User: There are two sequences to work from. The target is a copper chaperone from Chitinophagaceae, possibly one domain of it.
Target: MEILVFKTNLINTDHINHVKPVLNLHPLIIEWNVDLHDCDKILRVVAENIPAVEVEKILYDAGYVCEALK
The binder is an antibody Fv, heavy chain then light chain.
Starting design: VH: QVQLQESGPGLVKPSETLSLTCTVSGGSMRKFTWSWIRQPPGKGLEWIGYIEVSGSAKYNPSLKSRVTISVDTAKNQFSLNLNSVTAADTAVYYCARAPQRDKGSGGPLDTIVVWGQGTPVTVSS VL: DIVMTQSPLSLPVTPGEPASMSCRSSQSLVNIDGLNLLDWYLQKPGQSPQLLIYLASYRLSGVSDRFSGSGSGTNFTLKISRVEAEDVGVYYCMQSLQLPFTFGPGTKVDIK

A model of the two together, with the target as the first chain:
């Protein structure tokens, strides 16, 4: 089980709701959240055996910026 | 790395109860659904049911009157009991894990990535 | 119950050539968010099933880009751009829209 952290441009709940269906139905993602109070709009993903680029692609396909930290 | 291993008798007599245990190693049972799936020889896959650590279980209606799935978090195990077996219950039985889904995000989902090795069970006199 | 069908049931293939198989459901697999709750699994001989494609078209990490899924509603396709010997096995589609979860009968892919 891993924790992945991303800088995003998900600035409000409408943006979160846009990516939520795919993130919620991803077979390797166990839980996730977005800290809208953080200036970097941090997406935190708890998952097993998921490369960061897969999460970045999900957000990119929805029209958002997503960059793994660390 | 999480691993699932089925265990139980490979031979069961007709009218008796098939009892299998799945042992989970390398991970917690919380935040997942724990499933049983079976495959008769030379045939396709049949979903039997799942359980969550809360004890909430869902079963295939075709088996509901005969099946019970239970979980023992202290042993990191979940189990299958199938009553009154016949030759039609001869199959390879798989245990499996899927992420527990939030309700209201599209309904129930059981996309399965983690499977056990499978254990063959023959129902014969 | 949602009935899943697959065609062909047997698909002999030649290595290096493309292959295609279909899966159909008795009712739409589209959820309230517009996603198709259709998964593809491969069961290689003597092995447990393995997930290839989820949500009809999303390839699981680690799965070869030779595999692609497409389709919507009740009609879905899995394609292999260039078949390799390791692709031999039975391909199952499964719907996860509603209980009970149901699998198709499988497409057996084998070398000619």
């Amino acid at each position: 089980m891993e924790i992945l952290v991303f800088k995003t441009n998900l600035i409000n709940t409408d943006h979160i709701n846009h990516v939520k269906p795919v993130l919620n139905l991803h077979p390797l993602i166990i839980e996730w959240n977005v800290d809208l109070h953080d200036c970097d709009k941090i997406l935190r993903v708890v998952a097993e055996n998921i490369p960061a680029v897969e999460v970045e692609k999900i957000l990119y396909d929805a029209g958002y910026v997503c960059e793994a930290l660390k | 790395q999480v691993q699932l291993q089925e265990s139980g008798p490979g031979l069961v007599k007709p009218s008796e109860t098939l009892s299998l245990t799945c042992t989970v190693s390398g991970g917690s049972m919380r935040k997942f659904t724990w499933s049983w799936i079976r495959q008769p020889p030379g045939k396709g896959l049949e979903w039997i049911g799942y359980i969550e650590v809360s004890g909430s279980a869902k079963y295939n209606p075709s088996l509901k009157s005969r099946v019970t799935i239970s979980v023992d978090t202290a042993k990191n195990q979940f189990s299958l009991n199938l009553n009154s077996v016949t030759a039609a219950d001869t199959a390879v039985y798989y245990c499996a894990r899927a992420p527990q889904r939030d309700k209201g995000s599209g309904g129930p989902l059981d996309t399965i990535v983690v499977w056990g090795q499978g254990t063959p069970v023959t129902v014969s006199s | 119950d949602i009935v899943m069908t697959q065609s062909p049931l047997s698909l002999p293939v030649t290595p290096g050539e493309p292959a295609s198989m279909s899966c159909r459901s008795s009712q739409s697999l589209v959820n309230i968010d517009g996603l198709n709750l259709l998964d593809w699994y491969l069961q290689k001989p003597g092995q447990s099933p393995q997930l290839l494609i989820y949500l009809a078209s999303y390839r699981l990490s680690g799965v070869s880009d030779r595999f692609s899924g497409s389709g919507s509603g009740t009609n879905f396709t899995l394609k292999i751009s260039r078949v390799e010997a390791e692709d031999v096995g039975v391909y199952y589609c499964m719907q996860s829209l509603q209980l009970p979860f149901t699998f198709g009968p499988g497409t057996k892919v084998d070398i000619k």
Residues are numbered sequentially along each chain, not by an antibody scheme. Where does the binder sit?

Reply: Both the structures and the binding effects discussed here are computed predictions, not measurements. In the model, the antibody covers a largely nonpolar patch on the target: Pro21, Val22 and Leu25 on a helix, Pro27 and Leu28 in the loop after it, and Ile30 on the next strand. Charged target residues lie around it, including Glu31, Glu48 and Glu54. Heavy Lys31 pairs with target Glu31, and heavy Arg97 with target Glu48. CDR-H3 lies along Leu25 and Pro27, while light-chain leucines and tyrosines cover much of the rest. This starting design is the first incumbent.

User: Take heavy Arg97Leu with heavy Ser105Leu, both in CDR-H3. What do the old residues do, and how does the mutant fare?

Reply: Arg97 forms a salt bridge with target Glu48, while Ser105 only grazes target Asn24. The double mutant is predicted to bind much worse, so the incumbent stays. The model gives no trustworthy placement for either leucine. Leucine has no charge to offer Glu48, which probably contributes, but the two mutations are not separated.

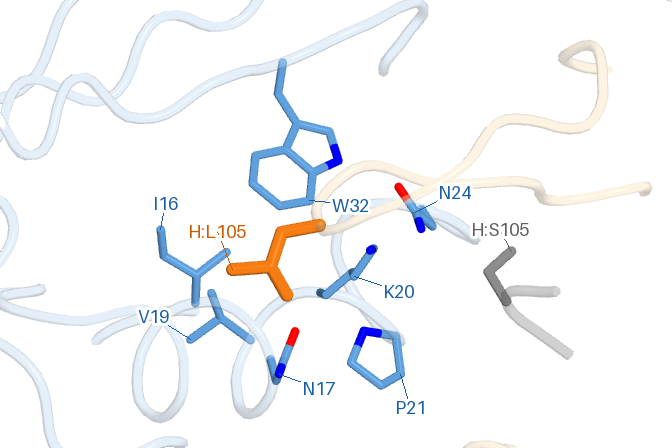
Heavy Ser105Leu laid onto the earlier design's pose near target Lys20, Pro21 and Asn24, with the old side chain in gray, the new one in orange and target residues in blue. Only one of the repeated predictions is pictured each time, with dashes for its possible hydrogen bonds; the discussion ignores those that don't recur across predictions.

User: Next, heavy Leu109Tyr in CDR-H3 with light Leu37Thr in CDR-L1?

Reply: Both old leucines face target Leu25: heavy Leu109 rests against it, and light Leu37 touches it only marginally. Together the mutations are computed to be strongly unfavorable, and the incumbent is unchanged. Neither Tyr109 nor Thr37 keeps a lasting contact with the target. Lost nonpolar contact at Leu25 is a plausible cause, though the pair does not show which mutation matters more.

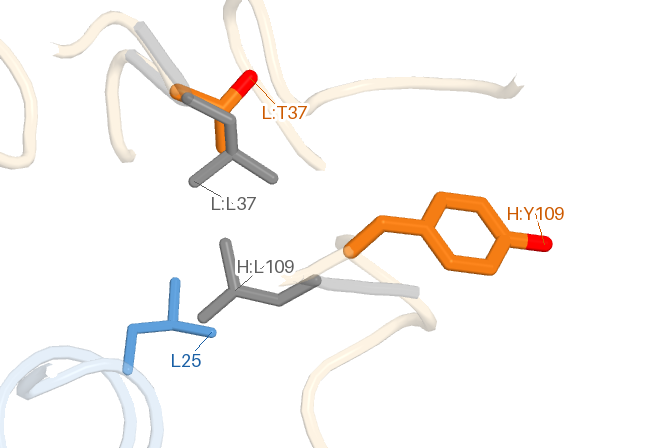
Heavy Leu109Tyr and light Leu37Thr near target Leu25.

User: What about a single mutation, light Asp33Leu in CDR-L1?

Reply: Asp33 sits against target Pro21. Replacing it is predicted to be severely damaging, and the incumbent holds. The new leucine has no reliable modelled position. The contacts don't explain this: a nonpolar side chain beside a proline looks reasonable on paper, yet the prediction clearly prefers the aspartate.

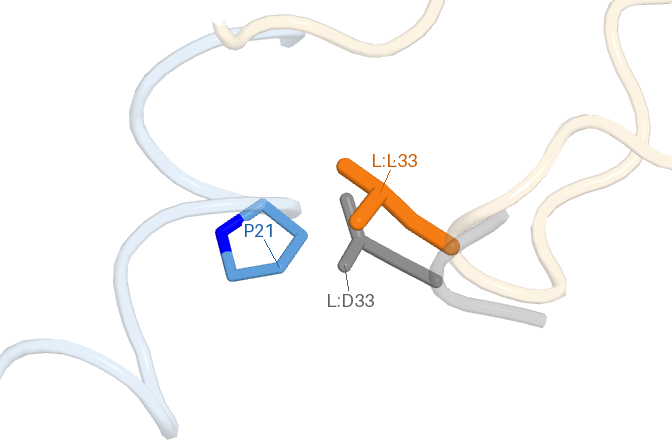
Light Asp33Leu beside target Pro21.

User: Now heavy Phe32Leu in CDR-H1 together with heavy Pro99Ala in CDR-H3?

Reply: Phe32 covers target Met1 and Ile30, and Pro99 lies on target Pro27. The mutant is expected to be a far weaker binder, so nothing is carried forward. Neither new residue is placed with confidence. Both replacements are smaller, so reduced nonpolar contact is a likely factor, but the blame can't be divided between them.

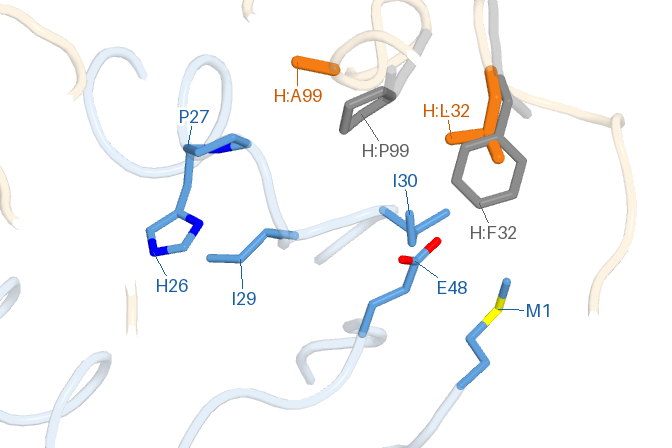
Heavy Phe32Leu and Pro99Ala near target Met1, Pro27 and Ile30.

User: And light Leu37Tyr in CDR-L1 with light Leu60Gly in CDR-L2?

Reply: Leu37 barely reaches target Leu25, whereas Leu60 sits firmly on target Leu28. This pair is predicted to destabilize the complex greatly, and the incumbent remains. No dependable pose emerges for either position. Glycine has no side chain with which to cover Leu28, which may be part of the problem; the contribution of Tyr37 is unknown.

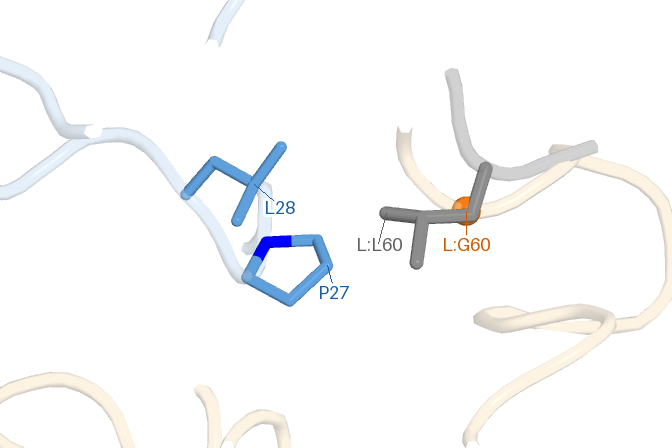
Light Leu60Gly laid onto the earlier design's pose near target Pro27 and Leu28.

User: Suppose heavy Pro99 changes alone, as Pro99Ser?

Reply: Pro99 contacts target Pro27 from CDR-H3. The mutant is predicted to bind worse, though the drop is not among the large ones, and the incumbent stays. Ser99 makes no stable contact with the target. Nearby, heavy Lys103 gains a contact with target Asn24, while heavy Phe32 loses its contact with target Met1. A small polar serine probably suits the nonpolar face of Pro27 less well than proline does.

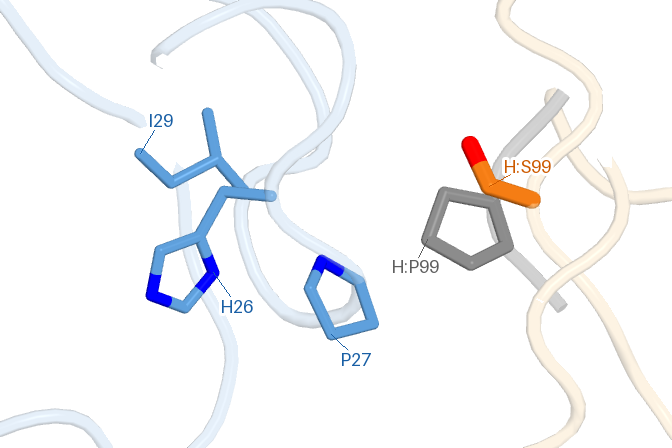
Heavy Pro99Ser near target His26, Pro27 and Ile29.

User: Then light Leu35Ser in CDR-L1 with light Arg59Leu in CDR-L2?

Reply: Leu35 lies against target Pro21 and Val22; Arg59 has only a marginal contact with target Glu54. In combination the mutations are computed to be very unfavorable, leaving the incumbent in place. Neither replacement can be located reliably. Putting a polar serine where leucine met two nonpolar residues is one likely cost, but this mutant does not isolate it from the loss of Arg59.

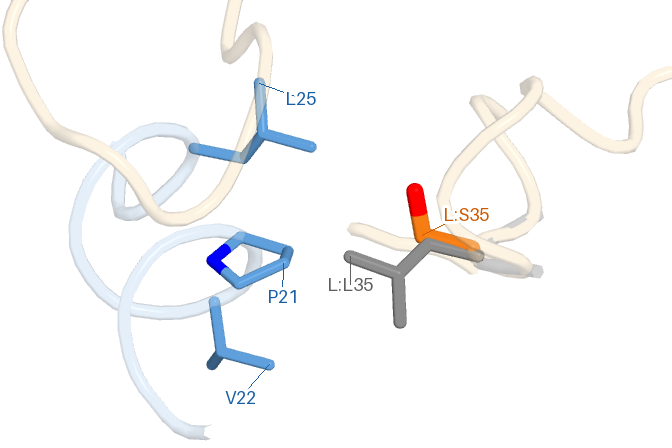
Light Leu35Ser laid onto the earlier design's pose near target Pro21, Val22 and Leu25.

User: How does light Asp33Tyr do when paired with light Leu60Ile?

Reply: Asp33 touches target Pro21, and Leu60 touches target Leu28. A much weaker binder is expected, and the incumbent is retained. Again the model commits to no position for the new side chains. Isoleucine is close to leucine in size and polarity, so the contacts alone don't account for so large a loss. Asp33Leu was also strongly damaging by itself, which makes Asp33Tyr a suspect, not a proven cause.

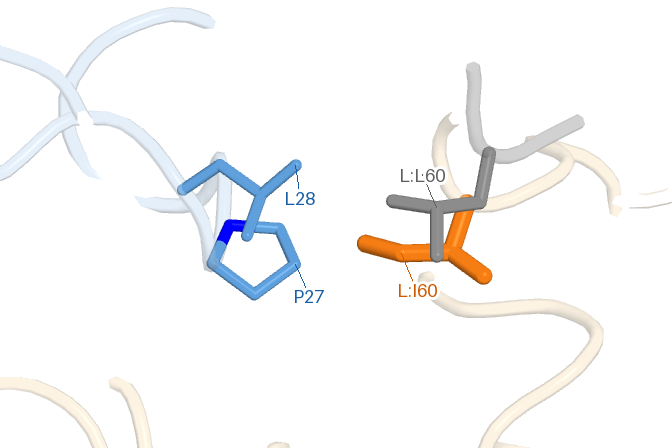
Light Leu60Ile near target Pro27 and Leu28.

User: Light Leu55Asp, alone, in CDR-L2?

Reply: Leu55 rests on target Leu25. Aspartate here is predicted to be highly damaging; the incumbent does not change. Asp55 has no confident placement. The likely reason is simple: a negative charge is a poor partner for the nonpolar side chain of Leu25.

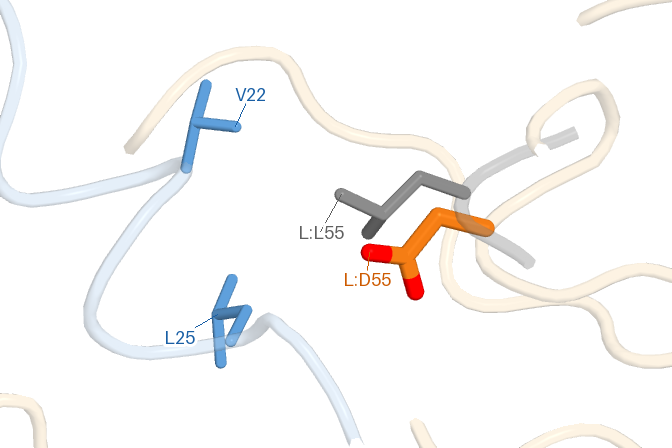
Light Leu55Asp near target Val22 and Leu25.

User: Heavy Asp102Pro, also alone, in CDR-H3?

Reply: Asp102 scarcely meets target Asn24. The proline mutant is predicted to bind better, and it becomes the new incumbent. Pro102 now packs against Asn24, so the gain probably reflects contact that the aspartate did not provide.

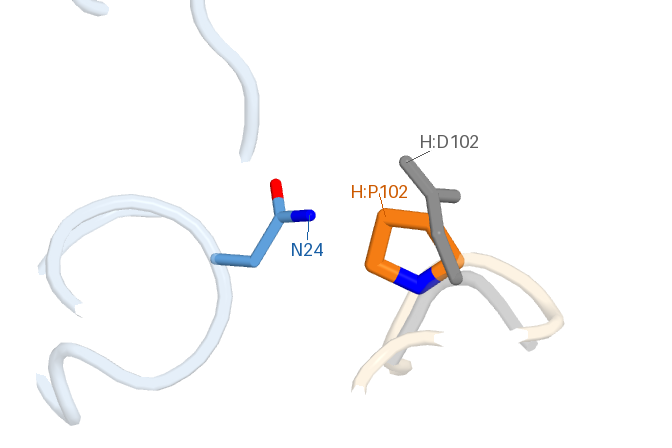
Heavy Asp102Pro beside target Asn24.

User: With Pro102 in place, what does heavy Phe32Trp do in CDR-H1?

Reply: Phe32 still covers target Met1 and Ile30. Tryptophan is computed to be unfavorable, by a moderate margin, so the Pro102 design remains the incumbent. Trp32 keeps Ile30 and reaches target Glu48, but gives up Met1. Elsewhere, heavy Pro99 loses its contact with target Ile30, and light Leu60 loses target Leu28. The bulkier ring system seems to fit less well, disturbing neighbors that phenylalanine leaves in place.

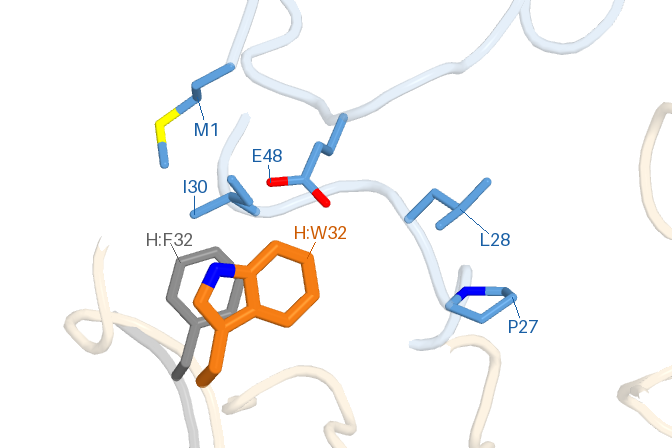
Heavy Phe32Trp near target Met1, Ile30 and Glu48.

User: Heavy Pro102Tyr with light Tyr54Pro?

Reply: Pro102 packs on target Asn24. Light Tyr54, a framework residue, hydrogen-bonds to target His26 and Glu54 and also packs on His26 and Pro27. The double mutant is predicted to destabilize the complex severely, and the incumbent keeps both original residues. Neither new side chain gets a credible pose. Proline lacks the hydroxyl and the aromatic ring that tyrosine brings to position 54, a probable loss, although Pro102Tyr may contribute too.

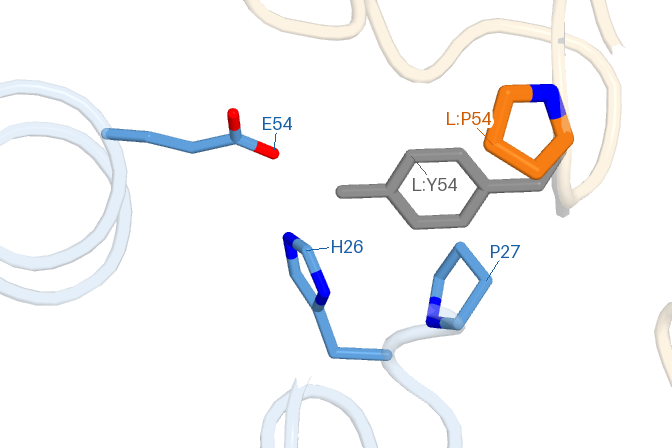
Light Tyr54Pro laid onto the earlier design's pose near target His26, Pro27 and Glu54.

User: Heavy Leu109His in CDR-H3, by itself?

Reply: Leu109 packs on target Leu25. Histidine is predicted to be advantageous, so the incumbent now carries Pro102 and His109. The listed contact is the same as before, with His109 still against Leu25. The contacts therefore don't explain the improvement; they show only that this histidine can hold a place that Tyr109, tried alongside light Leu37Thr, did not.

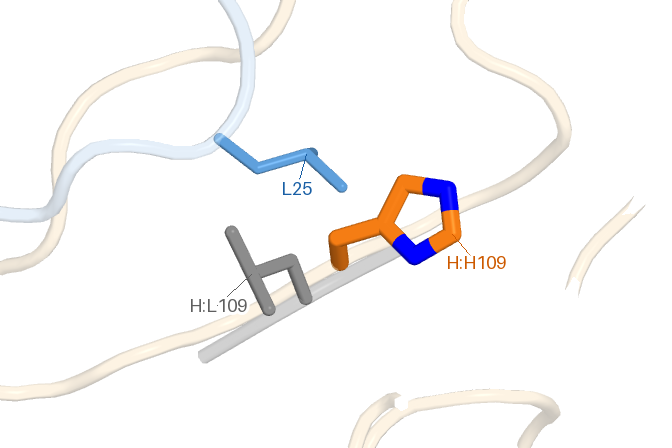
Heavy Leu109His against target Leu25.

User: Onto that incumbent, heavy Gly104Asp in CDR-H3 and light Ser61Tyr in CDR-L2?

Reply: Gly104 has no stable contact with the target, and Ser61 touches target Pro51. The pair is predicted to stabilize the complex, and both mutations are carried forward. Asp104 forms a salt bridge with target Lys20, while Tyr61 spreads over target Ile50, Pro51 and Glu54. In exchange, light Tyr54 loses its hydrogen bond to Glu54. Opposite charges at one position and a larger aromatic surface at the other both look helpful, but the gain belongs to the pair.

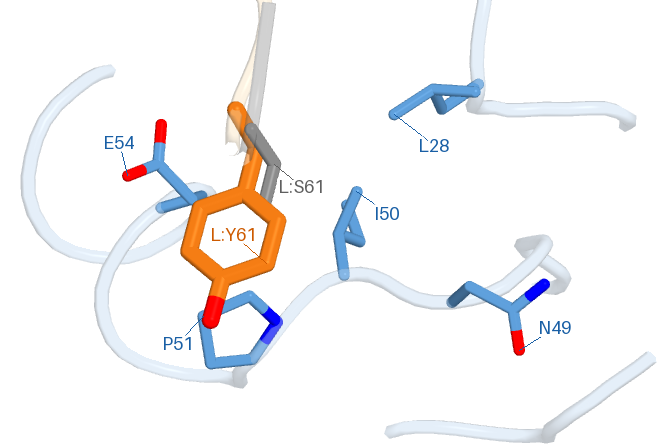
Light Ser61Tyr near target Ile50, Pro51 and Glu54.

User: Against this incumbent, heavy Arg101Ser with light Tyr54Ile?

Reply: The side chain of Arg101, in CDR-H3, hydrogen-bonds to the backbone of target Asn24, Leu25 and His26, and packs on the first two. Light Tyr54 hydrogen-bonds to His26 and packs on His26 and Pro27. Losing both residues is expected to give a far weaker binder, so the incumbent stands. Ser101 holds no steady contact, and Ile54 keeps only Pro27.

Light Tyr58 partly compensates by packing on His26 and hydrogen-bonding to Glu54, and light Leu60 gains Pro27. But heavy Pro99 loses Ile30, heavy Thr111 loses Pro27, and light Leu35 loses Val22. The short serine probably can't replace arginine's reach, though the share due to Tyr54Ile is unresolved.

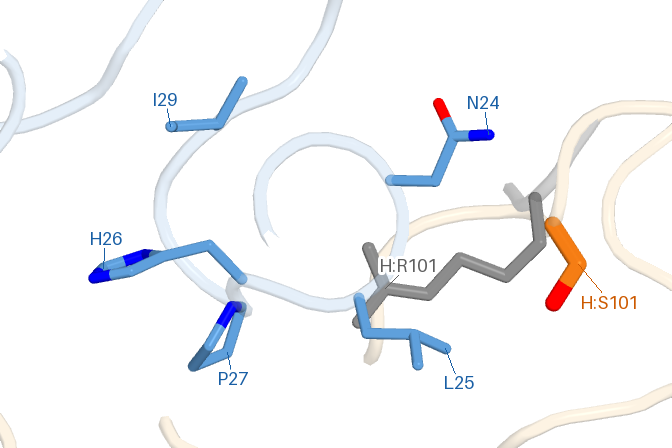
Heavy Arg101Ser near target Asn24, Leu25 and His26.

User: And heavy Pro102Asp with light Tyr61Ser, which puts the starting residues back at both positions?

Reply: Pro102 packs on target Asn24, and Tyr61 covers target Ile50, Pro51 and Glu54. The mutant is predicted to bind worse, a clear but not extreme drop, and the incumbent is kept. Asp102 makes no lasting contact, and Ser61 retains only Pro51. Light Tyr54 regains its hydrogen bond to Glu54, but heavy Asp104 loses its salt bridge with Lys20. Less contact at both mutated positions is the likely explanation, with their separate shares unknown.

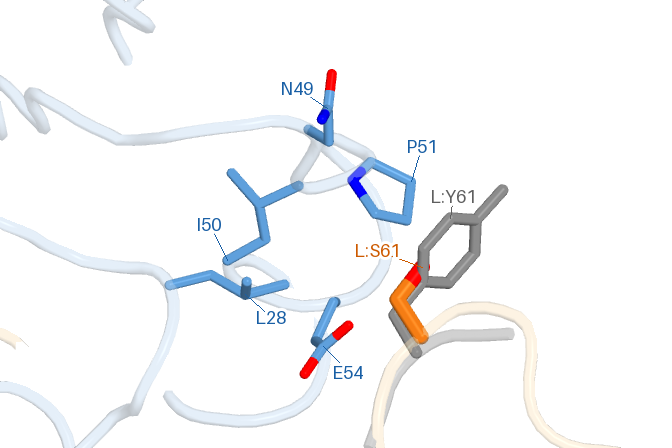
Light Tyr61Ser near target Ile50, Pro51 and Glu54.

User: Which design is the overall best, and how does it differ from the start?

Reply: It is the incumbent that carries heavy Asp102Pro, Gly104Asp and Leu109His, plus light Ser61Tyr. It is expected to be a far stronger binder than the starting design, and its interface is modelled with confidence.
Final design: VH: QVQLQESGPGLVKPSETLSLTCTVSGGSMRKFTWSWIRQPPGKGLEWIGYIEVSGSAKYNPSLKSRVTISVDTAKNQFSLNLNSVTAADTAVYYCARAPQRPKDSGGPHDTIVVWGQGTPVTVSS VL: DIVMTQSPLSLPVTPGEPASMSCRSSQSLVNIDGLNLLDWYLQKPGQSPQLLIYLASYRLYGVSDRFSGSGSGTNFTLKISRVEAEDVGVYYCMQSLQLPFTFGPGTKVDIK

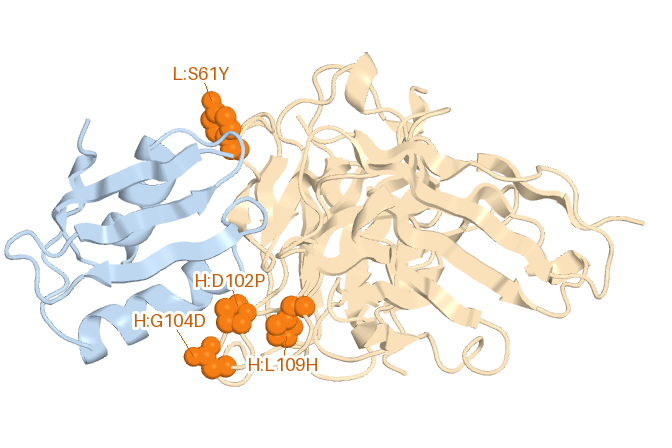
The whole final complex, with the target in pale blue, the binder in pale orange and the side chains that differ from the start as orange spheres.

User: So what does this target want from a binder?

Reply: The predictions favor nonpolar side chains over the central patch. Light Leu55 should stay nonpolar against target Leu25, since aspartate alone is strongly damaging. Heavy Pro99 suits target Pro27 better than serine does. Heavy Phe32 looks well sized for Met1 and Ile30: tryptophan alone is worse, and leucine fails in a pair. Light Leu35 and Leu60 also appear worth keeping, though each was changed only alongside another residue.

Around that patch, the predictions favor polar and charged groups with specific partners. Heavy Lys31 pairs with Glu31, though it was never varied. Heavy Arg97 pairs with Glu48, and heavy Asp104 with Lys20. Heavy Arg101 grips the backbone from Asn24 to His26, and light Tyr54 serves His26 and Pro27. Most of that evidence comes from paired mutations, so the individual contributions remain uncertain.

At the edges, heavy Pro102 against Asn24 is favored on its own, and light Tyr61 over Ile50, Pro51 and Glu54 is favored as part of a pair. Two positions call for caution because the contacts don't explain them: heavy 109 gains with histidine, and light Asp33 is best left alone. What to avoid is a charge facing Leu25 from light position 55, a small polar residue against Pro27 from heavy position 99, and extra bulk at heavy position 32.